# A nanobody on a bacterial kinase: working through the interface, swap by swap

## The target and its site

The target is a putative adenylyl-sulfate kinase from Bacteria, possibly one domain of it. Such enzymes use ATP to phosphorylate adenylyl sulfate. The binder is a nanobody of 117 residues. Every structure here is computed, and binding effects are judged in silico from a model's view of the interface; nothing is measured.

Target sequence: MVIWIIGLSGAGKTTLADAVVATARSGGAAVVLVDGDVIRETFGNDLGHSLEDRRRNAERIMRLCRWLDSQGVHVVCAILSLFPEHRKWMRENVKAYHEVYIDAPLHQLQARDVKGLYARYATGQTQQVAGLDLEFPEPEFPDTLIRNDGSETGLLDHATPLARLLMPA

Starting nanobody, the first baseline: QVQLAESGGGLVQPGGSLRLSCSASGGIFGFLVVGWYRQAPGKQRELVASIDISNGDNTNYADSVKGRFTISRDNVEKRVYLEMNNLKPEDTAVYYCNAVSDDNEYWGQGTQVTVSS

In silico complex, binder last:
């Protein structure tokens, strides 16, 4: 199975992904955690954060997840997911695909700004930030919708139900 | 695992020059923006210079270092440099490399720069 965790920067993707993986592993599941930074580093940082490189990195992640699943290894993936066609491909080509959308209001992400990304955009240090000058295509039909309005406890309550999808019945 | 490493700090006389280097495990170019920050004793950490790797290597500088410091990257060595010229006693600080991606922020351990006569 592939659990595909989607949302804007700071929405809680990594926090939820880590909790799902930890819970599933404690229940005996074989599961791999995938994210964009880890995949970039693993392949020698040949892809950066231009829109073209984000597309190529997402395609790399997409195909890797499909291959791991075909080998009987579960995957939890935390991904910004800028490209709706990749979600469509995943749903069509991965039989056990579970899409999780973490919907966090942009003004709360900007106010929290735990990783400093939104401040760097505001001061002109960077551009192409999803939700600001780069459009984020929201999923229409996620299998799990999480409304993250700032409560970490509310986010992490989803970890056990999601981890249960990775464990034998 | 992404780890940042700084080098090139040290003791220098006023008017001297130093070149700081930042590298990352797996390469520094997988990030949106890389920057140098500094923290003097009793002061808050402040931006010195940044380079927007994702957008044409556009640079930003603190007003206090404009014209004296230059941030750049080397695609062959996979490093980001801070060239510091005409150093002043007020440039004395611990200098930190910082890198930001879509979802994460990374800091180096810092390198000491001391400018004294």

Numbering runs sequentially along each chain, not by an antibody scheme. The site on the target mixes helices and loops. It offers basic side chains (K13, R40, R54, K115, R120), acidic ones (D37, E41), and two loop stretches, G44 to S50 and G124 to V129, rich in polar groups and exposed backbone. Each problem below changes two binder residues at once, so a result belongs to the pair unless another mutant helps to separate them.

## CDR1 across the target's two loop stretches

Mutant 1. Two CDR1 residues of the binder change together, G26→Y + V33→L. Does the pair help or hurt?

Prediction: the mutant outperforms the baseline in silico and becomes the new baseline. Binder G26 had offered only a backbone H-bond to target N45; Y26 instead packs against E41 and G44. V33 had made slight contact with R120, Q125 and T126, and L33 packs firmly on all three. Some contacts elsewhere disappear, including the H-bond from binder S25 to E41. Larger side chains covering more of the target may explain the gain, but the two swaps are not separated.

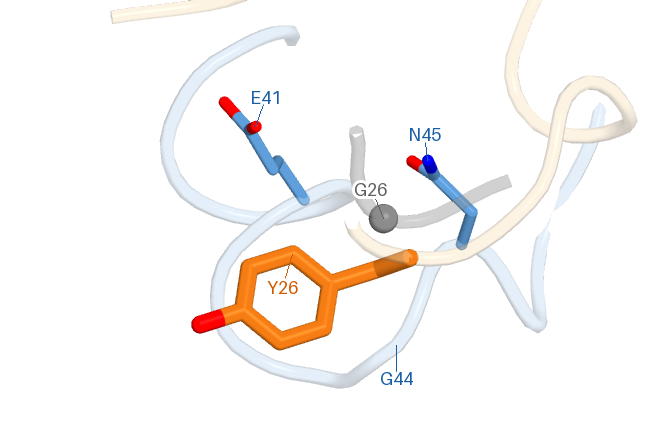
Close-up of G26→Y, with the old side chain gray, the new one orange and target residues E41, G44 and N45 blue. Here and below, any dashes link polar atoms that lie close in one sampled model; the description keeps to bonds found in a majority of the models.

Mutant 2. CDR1 changes again, by Y26→F + L32→K. One swap removes a hydroxyl, the other turns a greasy side chain into a charged one. What follows?

Prediction: this mutant is more likely to bind, by the model, and is carried forward. F26 keeps its packing on target G44 but not on E41. L32 had packed on H49 and T126; K32 packs on H49, L117 and T126, and its side chain H-bonds to T126 and to the backbone of Q127 and Q128. It does so despite sitting near R54, a like charge. The likely reason is that lysine can H-bond to this polar loop where leucine cannot.

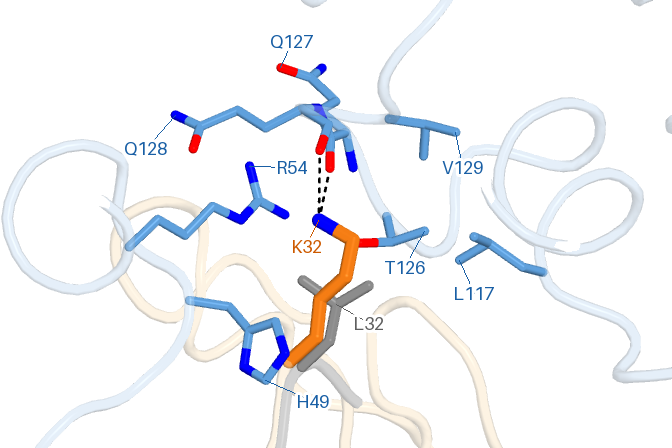
Close-up of L32→K with target residues H49, R54, L117, T126, Q127, Q128 and V129.

Mutant 3. Two CDR1 glycines gain side chains, G27→E + G30→A. Is there room for them, and use?

Prediction: the mutant underperforms in silico, so the baseline stays. G27 had made a backbone H-bond to target N45; E27 packs on N45 without it. A30 keeps the backbone H-bond of G30 to H49 and adds packing on N45. Binder N60 gains an H-bond to the backbone of T123, while F26 no longer packs on G44. The lost H-bond at position 27 may cost more than the new packing returns.

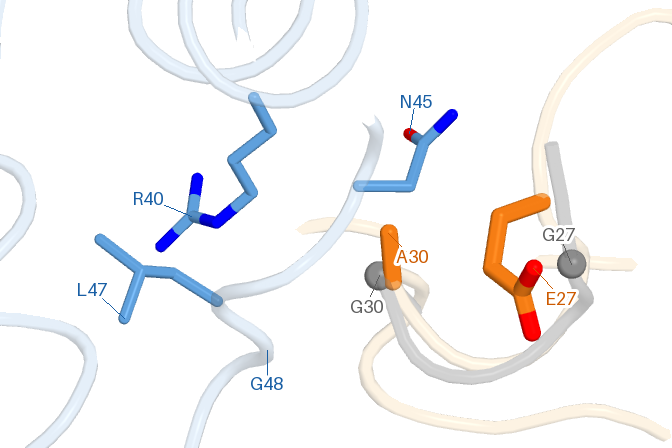
Close-up of G27→E and G30→A with target residues R40, N45, L47 and G48.

Mutant 4. Two CDR1 phenylalanines are cut down, F26→G + F29→S. How much do those rings matter?

Prediction: the mutant scores about level with the baseline, which is kept. F26 had packed on target G44, and G26 only grazes G44 and N45. Position 29 is peripheral either way: F29 lightly touched N45, L47 and G48, and S29 lightly touches N45 and G48. Binder S25 regains its H-bond to E41, which may offset the lost ring contact.

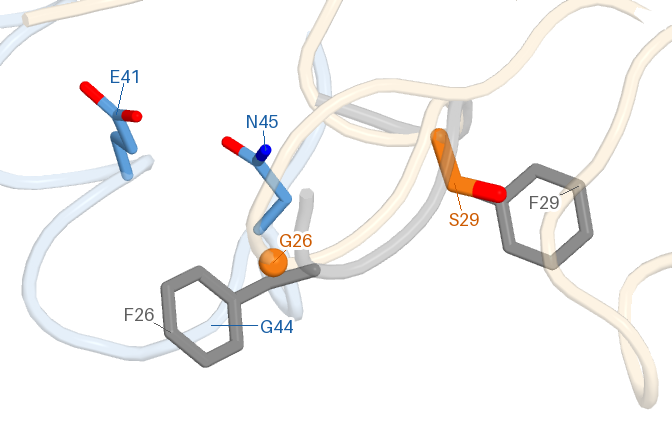
Close-up of F26→G and F29→S with target residues E41, G44 and N45.

## CDR1 and CDR3 changed together

Mutant 5. One swap falls in CDR1 and one in CDR3, F29→N + Y106→W. What does the pair do?

Prediction: the mutant is superior by the score and becomes the baseline. N29 still makes only light contact, with target N45 and G48. In CDR3, Y106 had H-bonded to D37, whereas W106 packs on D37. Binder D102 gives up its contacts with H49. The larger aromatic surface of tryptophan is a plausible source of the gain, though F29→N came with it.

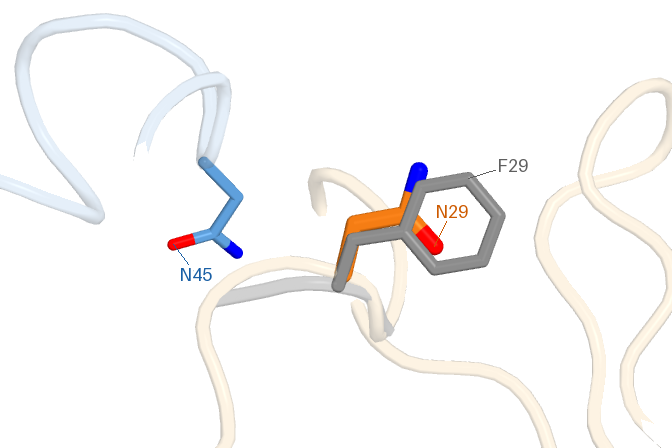
Close-up of F29→N with target residue N45.

Mutant 6. Both loops lose aromatic rings, by F26→L + W106→A. Can smaller greasy residues do the job?

Prediction: the pair is computed to be unfavorable, and the baseline stands. F26 had packed on target E41 and G44; L26 packs on E41 and makes a backbone H-bond to N45. W106 had packed on D37, and A106 makes no steady contact with the target. Alanine is probably too small to replace the indole, which would fit the previous result, but L26 may contribute too.

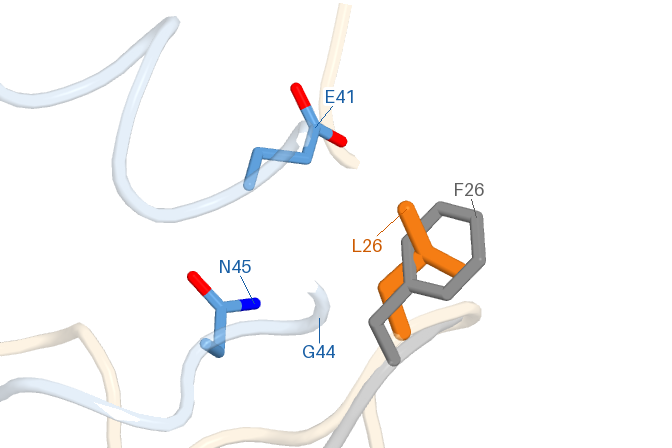
Close-up of F26→L with target residues E41, G44 and N45.

Mutant 7. CDR1 takes a small polar residue and an acid, G27→S + N29→D. Does either register?

Prediction: hardly any difference shows in silico, and the swaps are not adopted. S27 keeps the backbone H-bond to target N45 and packs on it as well. D29, like N29, makes only light contacts, now including D46, another acid. Binder V2 gains packing on E41, and D102 on H49. The contacts alone do not explain why these additions bring no benefit.

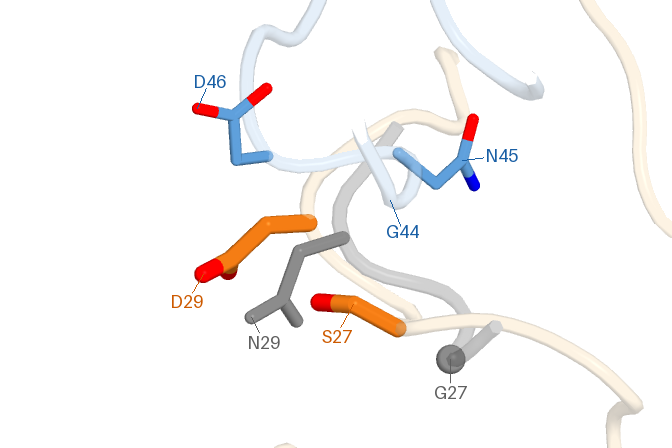
Close-up of G27→S and N29→D with target residues G44, N45 and D46.

Mutant 8. CDR1 is changed by F26→G + K32→I. What happens when a ring and a charge both go?

Prediction: the mutant is far less likely to bind, by the model, and the baseline stays. G26 makes a backbone H-bond to target N45, while neighboring G27 loses its own. K32 had packed on H49, L117 and T126 and H-bonded to T126 and the backbone of Q127 and Q128; I32 packs on H49 alone. Isoleucine's side chain cannot H-bond, a likely reason for the drop. F26→G was also part of mutant 4, which came out level, so suspicion falls on position 32, without proof.

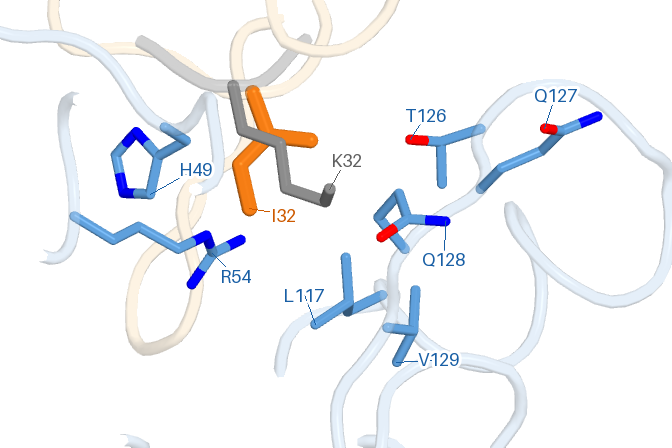
Close-up of K32→I with target residues H49, R54, L117, T126, Q127, Q128 and V129.

## CDR3 facing D37

Mutant 9. Two polar CDR3 residues lose their side chains, S101→G + N104→G. Are they needed?

Prediction: the mutant is inferior by the score and is set aside. S101 had H-bonded to target D37; G101 merely brushes D37 and H49. N104 had H-bonded to D37 and K115, and G104 keeps only a backbone H-bond to D37. Binder V2 gains packing on E41. Glycine has no side chain to form polar contacts, which probably accounts for the loss.

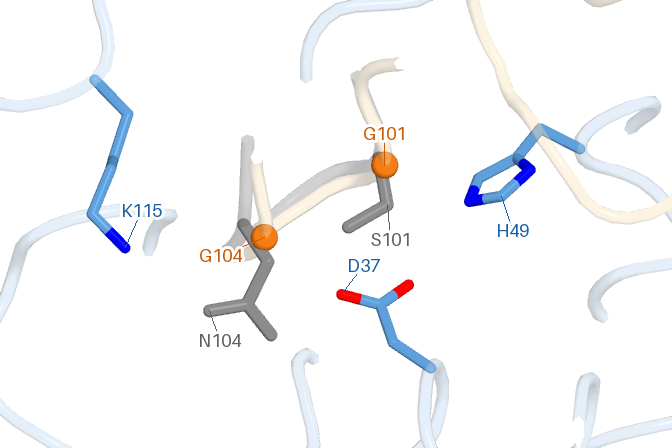
Close-up of S101→G and N104→G with target residues D37, H49 and K115.

Mutant 10. A hydroxyl is added in CDR1 and an acid in CDR3, F31→Y + S101→E. Do the additions suit the site?

Prediction: the mutant underperforms the baseline in silico, so neither swap is kept. Y31 makes only light contacts, with target E41, N45 and H49. S101 had H-bonded to D37; E101 packs on D37 and H49, but lies near two like charges, D37 and E41. W106 stops packing on D37, although binder D103 gains an H-bond to the backbone of G10. Repulsion between acids is the likely problem.

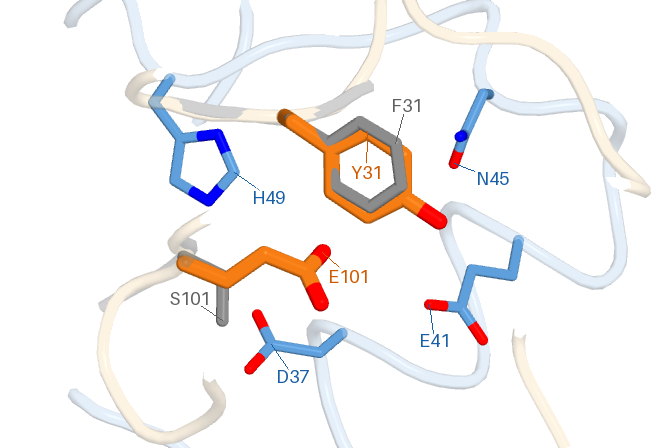
Close-up of F31→Y and S101→E with target residues D37, E41, N45 and H49.

## The G44–N45 edge

Mutant 11. Two neighboring CDR1 residues become tyrosine, F26→Y + G27→Y. Does more aromatic surface pay here?

Prediction: the mutant ranks on a par with the baseline, which remains in place. Y26 packs on target E41 and G44, as F26 did, and also on N45. Y27 keeps the backbone H-bond of G27 to N45, adds one between backbones with G44, and packs on both residues. Binder V2 and D102 also gain packing, on E41 and H49. The contacts look richer, and they do not explain the level result.

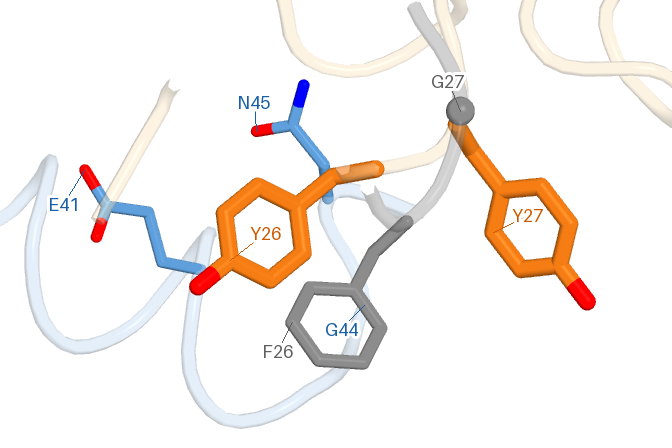
Close-up of F26→Y and G27→Y with target residues E41, G44 and N45.

## The R120 side and the basic residues K13 and R54

Mutant 12. One swap is in CDR1 and one in CDR3, L33→P + N98→G. Can the interface absorb both?

Prediction: the mutant is computed to be highly unfavorable, and the baseline holds. L33 had packed on target R120, Q125 and T126, and N98 had H-bonded to R120. The model cannot place either replacement reliably, so new contacts cannot be read. Proline restricts the backbone and glycine lacks a polar side chain; either could plausibly do harm.

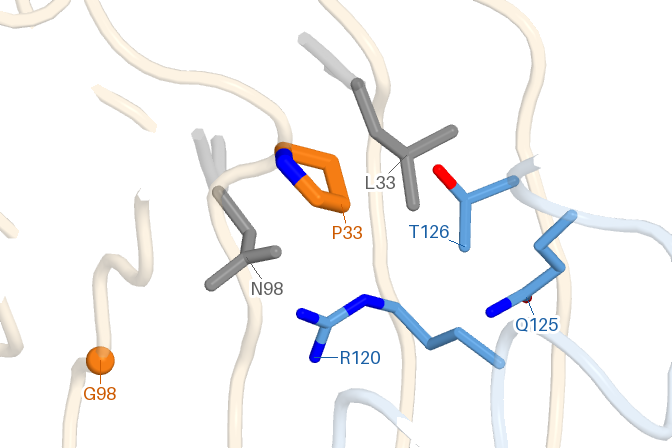
Close-up of L33→P and N98→G with target residues R120, Q125 and T126.

Mutant 13. Two adjacent CDR3 acids are replaced, D102→N + D103→P. How much rides on their charge?

Prediction: the mutant falls far below the baseline in silico and is dropped. D102 had formed a salt bridge with target R54 and a backbone H-bond to S9, while D103 had formed a salt bridge with K13. The new residues have no dependable modelled position. Neither carries a negative charge to pair with those basic residues, which is the probable reason.

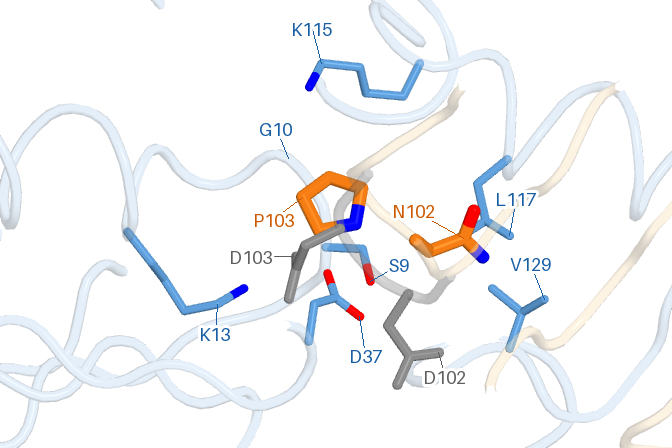
Close-up of D102→N and D103→P, laid onto the earlier design's pose, with target residues S9, G10, K13, D37, K115, L117 and V129.

Mutant 14. CDR1 gets a reshaped aliphatic and CDR3 an aromatic, L33→I + D102→F. Can packing stand in for charge?

Prediction: the mutant is much inferior by the score, and the baseline is unchanged. I33 packs on target R120 and T126 but no longer on Q125. F102 keeps the backbone H-bond to S9 and packs on H49, R54 and L117, yet the salt bridge with R54 is gone. Binder K32 also loses its H-bond to the backbone of Q128, and N55 its packing on Q127. An uncharged ring probably cannot make up for the lost ion pair, though L33→I may share the blame.

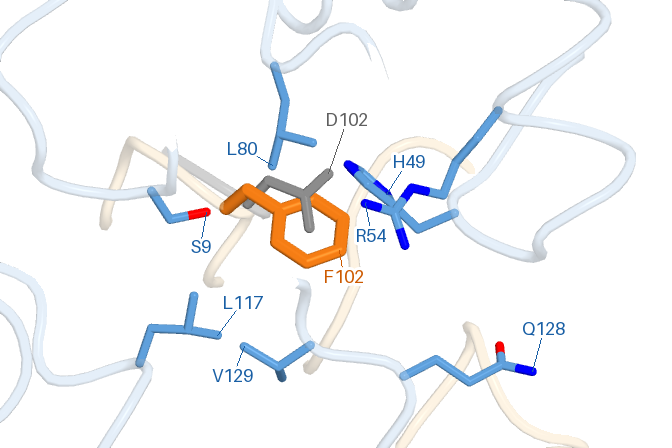
Close-up of D102→F with target residues S9, H49, R54, L80, L117, Q128 and V129.

## CDR1 over H49 and the T126–Q128 stretch

Mutant 15. An acid and an aromatic enter CDR1, G30→E + K32→Y. Will they serve?

Prediction: the mutant is far less likely to bind, by the model, and the baseline is retained. G30 had made a backbone H-bond to target H49, and K32 had joined its packing to H-bonds with T126, Q127 and Q128. No trustworthy position emerges for E30 or Y32. Tyrosine lacks lysine's positive charge, a possible factor, but the pair cannot be split.

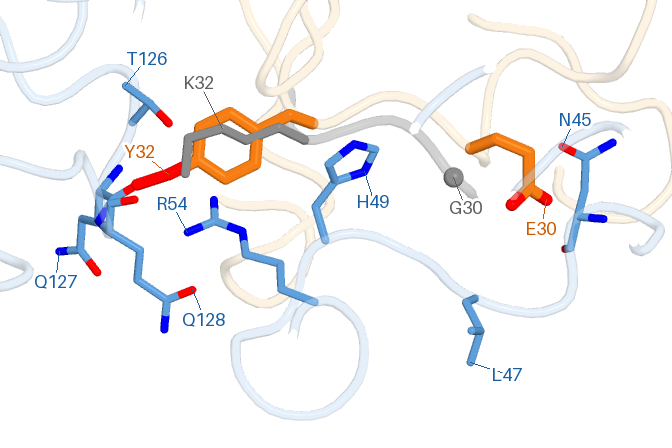
Close-up of G30→E and K32→Y with target residues N45, L47, H49, R54, T126, Q127 and Q128.

## The design that remains

The overall best is the mutant 5 design. It differs from the start by G26→F + F29→N + L32→K + V33→L + Y106→W and far outperforms it in silico, with moderate confidence in the modelled interface.

Final sequence: QVQLAESGGGLVQPGGSLRLSCSASFGINGFKLVGWYRQAPGKQRELVASIDISNGDNTNYADSVKGRFTISRDNVEKRVYLEMNNLKPEDTAVYYCNAVSDDNEWWGQGTQVTVSS

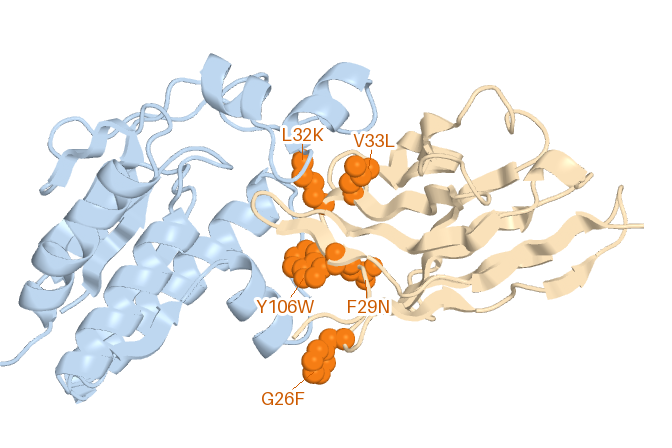
The whole final complex, target pale blue and binder pale orange, with the side chains that differ from the start as orange spheres.

## What this target wants from a binder

The predictions favor a long, positively charged side chain at binder position 32, able to H-bond along target T126 to Q128. Lysine arrives in a winning pair, and isoleucine and tyrosine each appear in a pair that falls far behind.

They favor acids at 102 and 103, opposite R54 and K13. Both replacements tried at 102 sit in heavily losing pairs; 103 was tested once, alongside 102. Leucine suits 33, against R120, Q125 and T126, although its partners in the losing pairs also removed polar or charged groups.

Facing D37, a small polar residue at 101 and a broad aromatic at 106 look best. Glycine and glutamate at 101 both come in losing pairs, so an added acid near D37 and E41 is best avoided. N98 and N104 appear useful as polar contacts, each on the evidence of one pair.

The G44–N45 edge is more forgiving. Position 26 accepts phenylalanine, tyrosine or glycine in pairs that come out level, and 29 tolerates several polar residues. At 27, serine and tyrosine keep the backbone H-bond to N45 and hold level, while glutamate loses it in a weaker pair. Glycine remains the safer choice at 30, since both alternatives sit in losing pairs.